Designing a minibinder for a DUF1425 domain-containing protein

An arginine stands out at the binding site of this DUF1425 domain-containing protein, meeting a histidine, a glutamate and a leucine of the starting binder, a helical chain of 79 residues. All structures and effects described here come from computation, with no experiment behind them.

Target: MKTLIRCAGAVCLALACQGQALAQANPAPSYAASTGIAAKLAVRDSVRDLRVEALRSQRRNDVMVVQAEIANTSGLRSRLYYRFIWLDEGGMRVGDEEGWKPLDFLGHQTLPIKGTAFGPQASDFRIEMSAGRP

Starting binder: SPEQQRTERIIGYAFDEAMDISKLISSGKPPTPEKVEVAKELLKSLDEKIEYFKKKGNQQAANSLHLLKGVPEKYLRLQ

In silico complex, binder last:
Amino acid sequence: MKTLIRCAGAVCLALACQGQALAQANPAPSYAASTGIAAKLAVRDSVRDLRVEALRSQRRNDVMVVQAEIANTSGLRSRLYYRFIWLDEGGMRVGDEEGWKPLDFLGHQTLPIKGTAFGPQASDFRIEMSAGRP
Amino acid sequence: SPEQQRTERIIGYAFDEAMDISKLISSGKPPTPEKVEVAKELLKSLDEKIEYFKKKGNQQAANSLHLLKGVPEKYLRLQ
Repeated sequence: MKTLIRCAGAVCLALACQGQALAQANPAPSYAASTGIAAKLAVRDSVRDLRVEALRSQRRNDVMVVQAEIANTSGLRSRLYYRFIWLDEGGMRVGDEEGWKPLDFLGHQTLPIKGTAFGPQASDFRIEMSAGRP
Repeated sequence: SPEQQRTERIIGYAFDEAMDISKLISSGKPPTPEKVEVAKELLKSLDEKIEYFKKKGNQQAANSLHLLKGVPEKYLRLQ
């Protein structure tokens, strides 16, 4: 993963790993395009007044951790249901299916969501979202 | 299906571009003209793809892309 140089080998070893994910990331082809890995976001219902304002993905202790900050751009209260799906390199789900979690926004409130994978096999994810109870 | 796979790649690319901009926001560095243009181009691309998917009747893809607009929009508010 990781972002700017490029060629046949992602065999860049320790020296390049400090910075990472440099951008020459393969428009023809990119990792995401070449693997067919699915969309990171899957939004079932219109969530017209919500916006993702921050995204972070990293590995801590060899486990993937993903965080997003979601803003309610409306002055009205809003509810979101979300869950994470963790995927291995082959696109297969890792771990048990997560239940849907509710998240209630006050008007103009920004709230974080955070997911931690079950174990080190997860290398990709999706965040599913719904305005109504799924 | 090939159409679904293409849709997923489009959203995945947009997500990755939004993540790159989110890193810029988190860095605390002031926006530069070069990166401001990158954010503006992402917004333009998102708007075009949102309209494309709405016309195709793929509202879920349009919703996902619409949510992602928040990242470049936040970056542009920092200038």

That arginine, target R51, lies on a strand facing binder helix 3, while helix 1 covers target A39, K40 and L55. Each design mutates the incumbent, meaning the best binder so far, and mutations carry forward only when their design replaces it.

Q: What does K23M+L68A do?

A: It is expected to reduce affinity greatly. Binder position 23 has no steady contact either way, while trimming L68 in helix 3 removes packing against target L41, and the binder shifts. Lost hydrophobic bulk is a plausible cause.

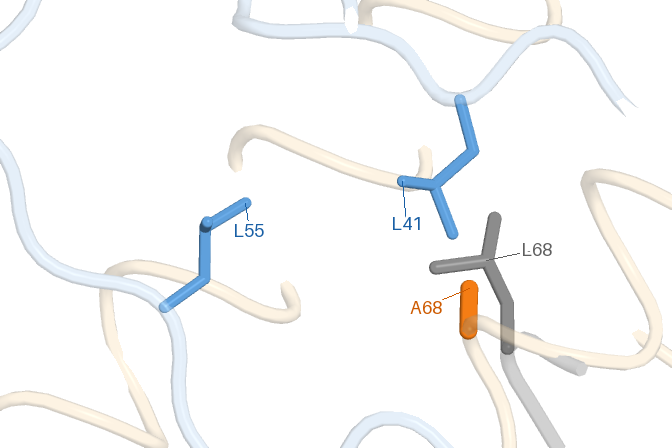
L68A near target L41 and L55, with the old side chain gray, the new one orange and target residues blue. Here and below, any dashes link polar atoms that lie close in one sampled model; the text follows the consensus of the predictions, so the two can differ.

Q: How does L67P fare?

A: The prediction is severe damage. Binder L67 rests against target V47, L50, R51 and V52 and shares a backbone hydrogen bond with V52. The variant cannot be placed reliably, probably because proline lacks leucine's reach and disturbs the helix.

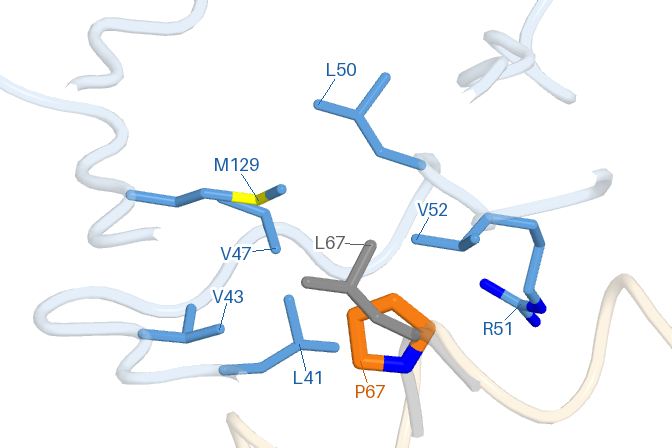
L67P, overlaid on the earlier pose, among target V47, L50, R51 and V52.

Q: What about I11L+Q60F?

A: Expected affinity falls sharply. Binder position 11 lets go of target A39, and position 60 leaves target R44 for A39 as the binder adopts a different placement. The new ring may prefer a less polar neighbor.

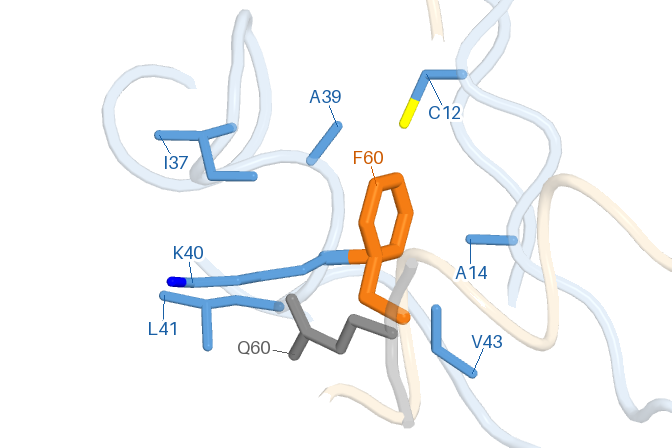
Q60F, overlaid in the new pose, near target A39, L41 and V43.

Q: What follows from H66Y?

A: It is expected to enhance affinity, and this design becomes the incumbent. In helix 3, tyrosine keeps histidine's hydrogen bond and packing with target R51 and also reaches target R48. A longer aromatic side chain may suit these arginines, whose flat ends readily meet rings.

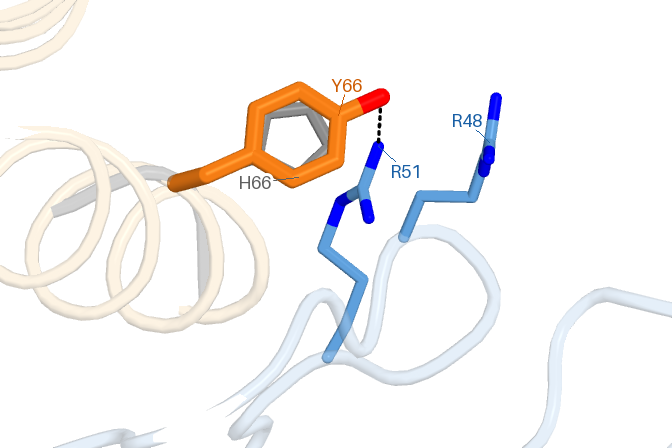
H66Y, overlaid in the new pose, beside target R48 and R51.

Q: And E8F+K49Y?

A: The pair is predicted to be very damaging, and no dependable complex emerges. Binder E8 touches target A39 and forms a salt bridge with target R126, which phenylalanine cannot do. Binder K49 in helix 2 has no steady contact, making E8F the likelier cause.

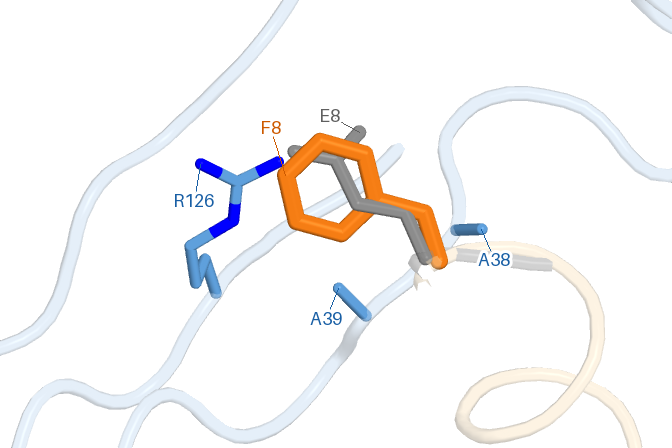
E8F, overlaid on the earlier pose, near target A39 and R126.

Q: How does R9K+S64V compare?

A: A large loss of affinity is predicted. Binder S64 hydrogen-bonds to the backbone of target L41 and V43; valine packs there but has no hydroxyl, which probably matters. Binder position 9 also loses a faint contact with target I37.

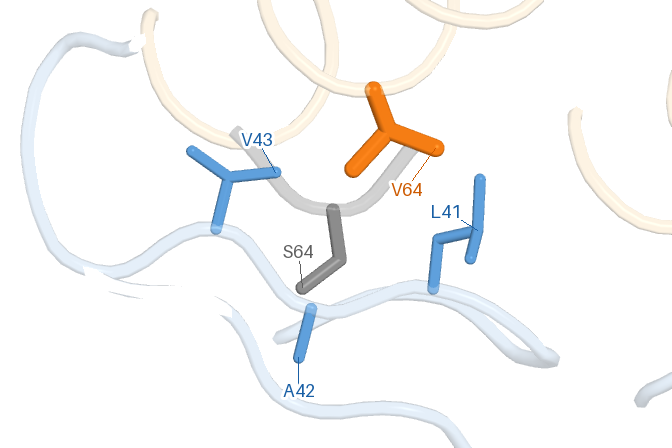
S64V beside target L41, A42 and V43.

Q: What does L67D bring?

A: It is expected to reduce affinity drastically, leaving no trustworthy binding arrangement. The leucine sits among target V43, V47, L50 and V52, where burying a charge is presumably costly despite nearby target R51.

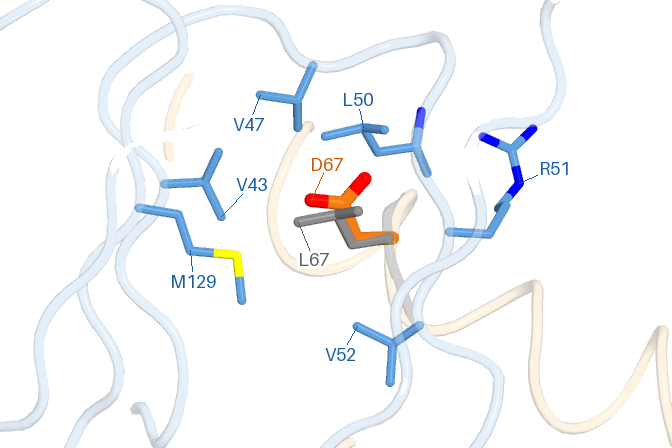
L67D, overlaid on the earlier pose, among target V43, V47, L50 and V52.

Q: What happens with D16A+E48Y?

A: Heavy damage is predicted. Binder D16 only grazes target K40, and A16 and both residues at position 48 lack steady contacts. The binder shifts and loses contacts with target R44, D45 and S57, but the mutated sites do not explain why.

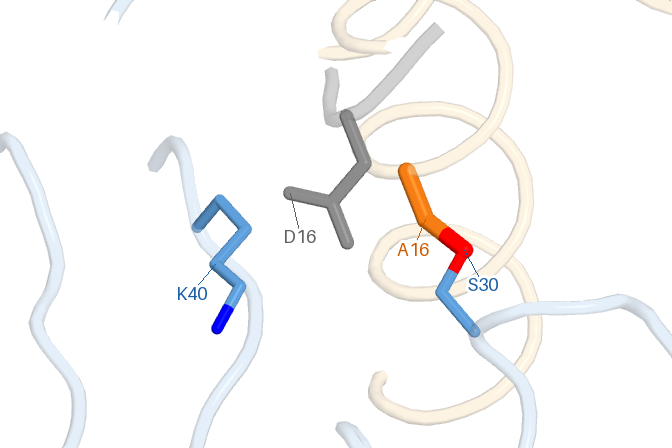
D16A near target S30 and K40.

Q: Where does S26W+K69E lead?

A: It is predicted to be tolerated, with no clear gain, so the incumbent stays. Binder W26 trades a hydrogen bond to target R56 for packing against A54 and R56, and binder E69 turns a glancing contact with target R51 into a salt bridge. Packing lost by binder E8 and F15 may offset these additions.

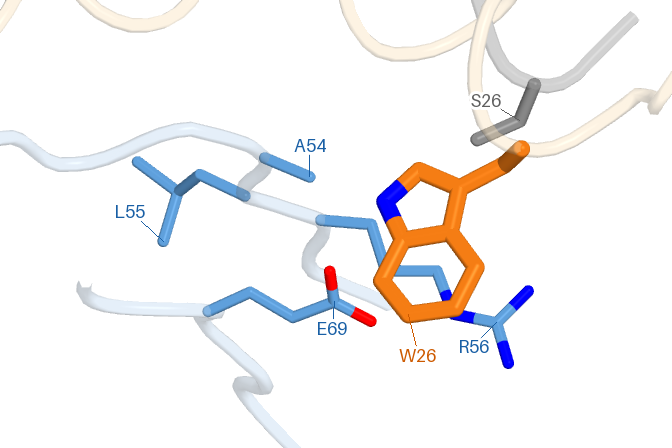
S26W near target A54 and R56.

Q: What is the effect of D20Q+K74R?

A: The pair is predicted to be advantageous, and both mutations carry forward. Binder R74 keeps lysine's packing against target E53, adding a hydrogen bond to that backbone and a salt bridge with target E69. Arginine's branched tip probably suits this acidic patch. Binder position 20 has no steady contact, though its contribution is not isolated.

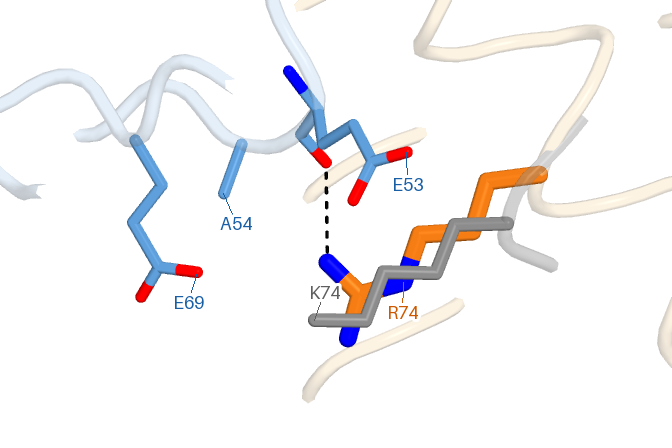
K74R beside target E53 and E69.

Q: How about S22A+E73D?

A: Affinity is expected to drop steeply, and the binder's placement becomes uncertain. Alanine removes the hydroxyl linking binder S22 to the backbone of target L55, while aspartate shortens the side chain that pairs with target R51. Either could be responsible.

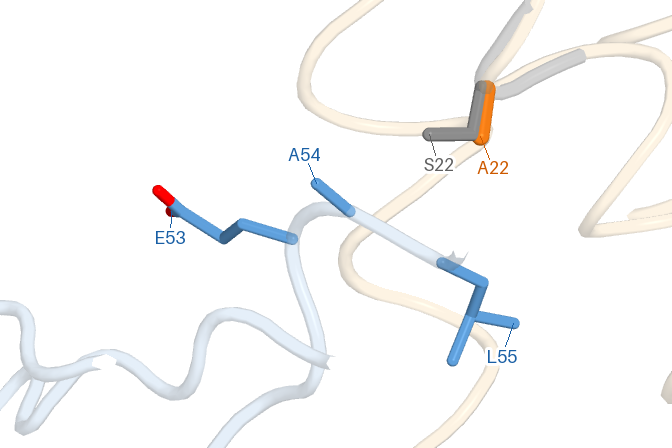
S22A, overlaid on the earlier pose, near target A54 and L55.

Q: What comes of G12I+S22L?

A: This design is predicted to be highly damaging, with no reliable complex. Binder G12 shares a backbone hydrogen bond with target A39, so isoleucine may crowd a close approach. Leucine, like alanine, cannot supply serine's bond to target L55.

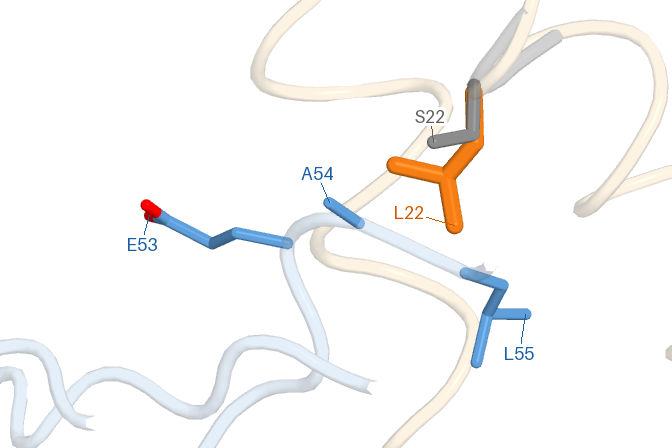
S22L, overlaid on the earlier pose, near target A54 and L55.

Q: How does R9I+M19W turn out?

A: It is expected to reduce affinity markedly. Binder position 9 goes from brushing target I37 to resting on A32, and W19 adds target R56 and F125 to methionine's partners, L55 and S57. The binder shifts, but these added contacts do not explain the decline.

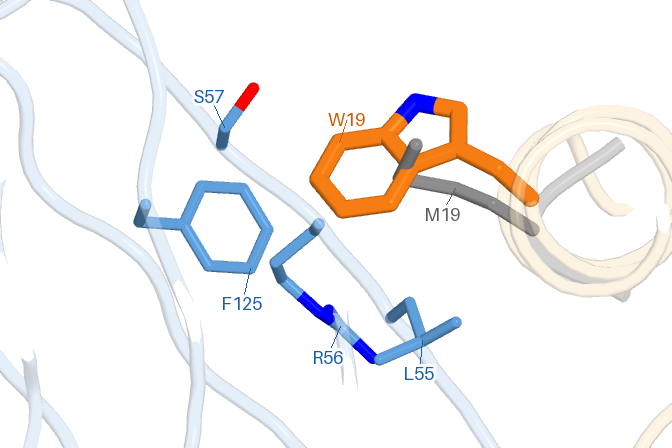
M19W among target L55, R56, S57 and F125.

Q: What does Q60R+V71L change?

A: Predicted affinity is much lower. Binder position 60 moves from target R44 to L41, and L71 keeps valine's contacts while adding target A54. Helix 1 loses packing at target A39 and its salt bridge with target R126, suggesting that larger side chains on helix 3 displace it.

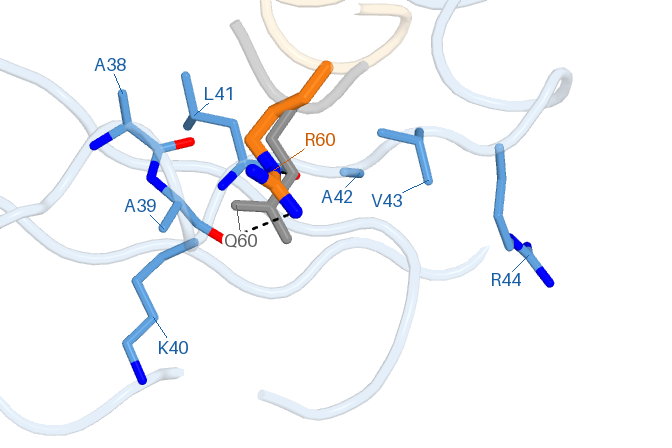
Q60R near target L41, V43 and R44.

Q: And I11G+Y66H?

A: Together they are expected to enhance affinity, giving a new incumbent. Binder G11 only skims target A38 and A39, where isoleucine packed against A39, and H66 keeps target R51 but gives up R48. The binder shifts, shedding some packing while its Q4 bonds to the backbone of target S34 and its Q4 and T7 meet target G36. Removing bulk may let helix 1 settle closer, though neither mutation is tested alone here.

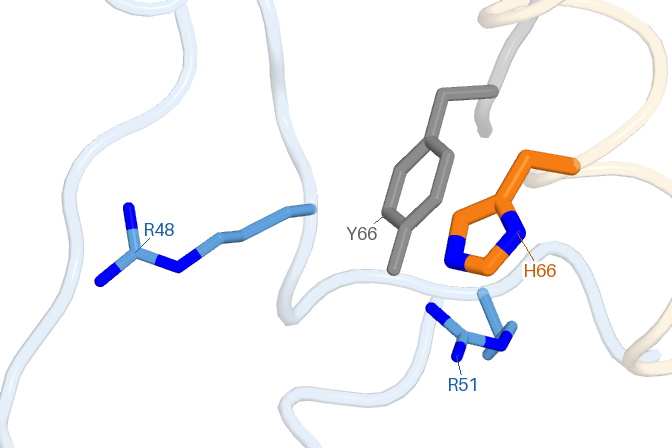
Y66H beside target R48 and R51.

Q: What results from E8Y+H66E?

A: The combination is predicted to be strongly damaging. Binder position 8 still touches target A32 but exchanges its salt bridge with target R126 for a hydrogen bond and packing. Binder E66 gains a salt bridge with target R51 at the expense of histidine's packing. Each arginine may prefer its previous partner.

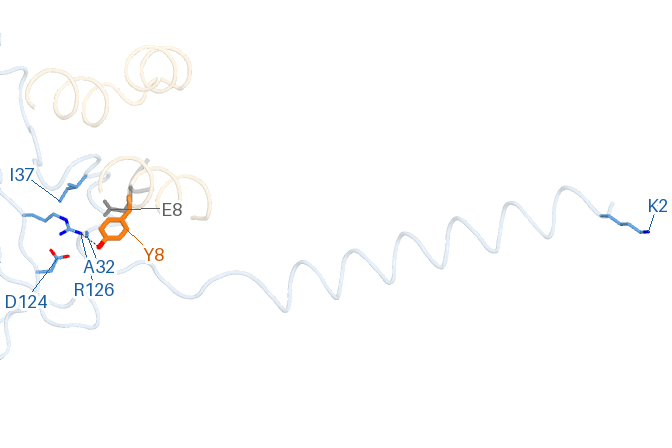
E8Y near target A32 and R126.

Q: What does L68A do alone?

A: A large reduction in affinity is expected. Binder L68 lies only loosely against target A39, V52 and L55, yet with alanine the binder slides, bringing A68 onto target I37 and A38 and undoing the contacts of binder Q4 and T7. The leucine may act as a spacer that sets the binder's orientation.

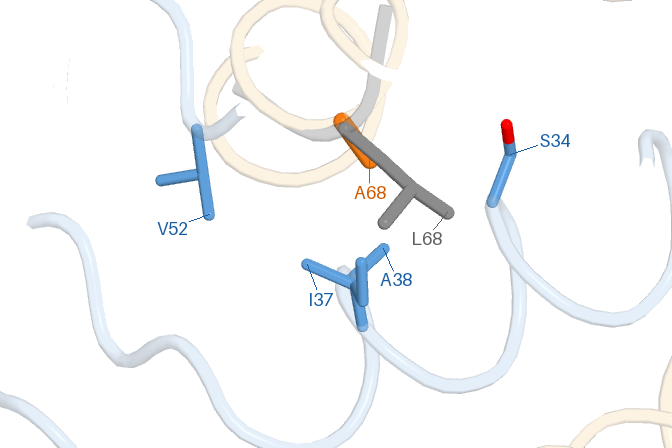
L68A, overlaid in the new pose, near target I37, A38 and V52.

The best design carries I11G+D20Q+K74R, with histidine restored at position 66, and is predicted to bind far better than the starting binder.

Final binder: SPEQQRTERIGGYAFDEAMQISKLISSGKPPTPEKVEVAKELLKSLDEKIEYFKKKGNQQAANSLHLLKGVPERYLRLQ

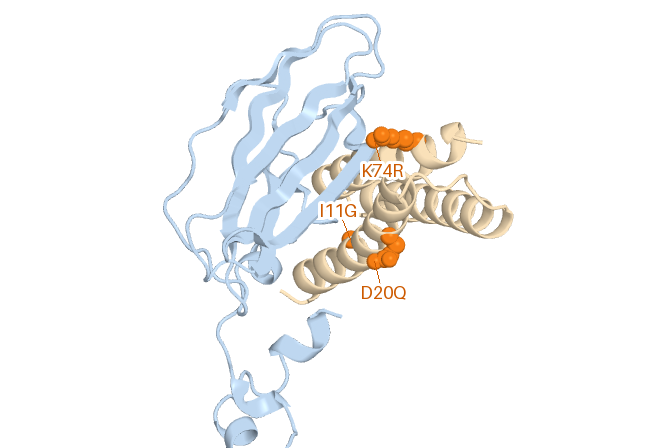
The final complex, with the target pale blue, the binder pale orange and side chains that differ from the start as orange spheres.

The predictions favor a hydrophobic center: binder F15 and M19 against target L55, L67 among target L41, V47 and L50, and V71 on target V52, with leucine retained at binder position 68. Small hydroxyl groups appear to suit binder positions 22 and 64, where serines bond to the target backbone.

Around this center they favor complementary charges, with binder E8 and E73 facing target R126 and R51, and binder R74 and R77 facing target E69 and E53. Binder position 66 appears to want a hydrogen-bonding ring against target R51, and glycine at position 11 accompanies added contacts near the start of helix 1.

The predictions argue against proline or aspartate at binder position 67 and alanine at 68. Less certainly, since the mutations come in pairs, they discourage replacing those serines or E8, and enlarging binder positions 12, 19, 60 or 71, even where this adds contacts.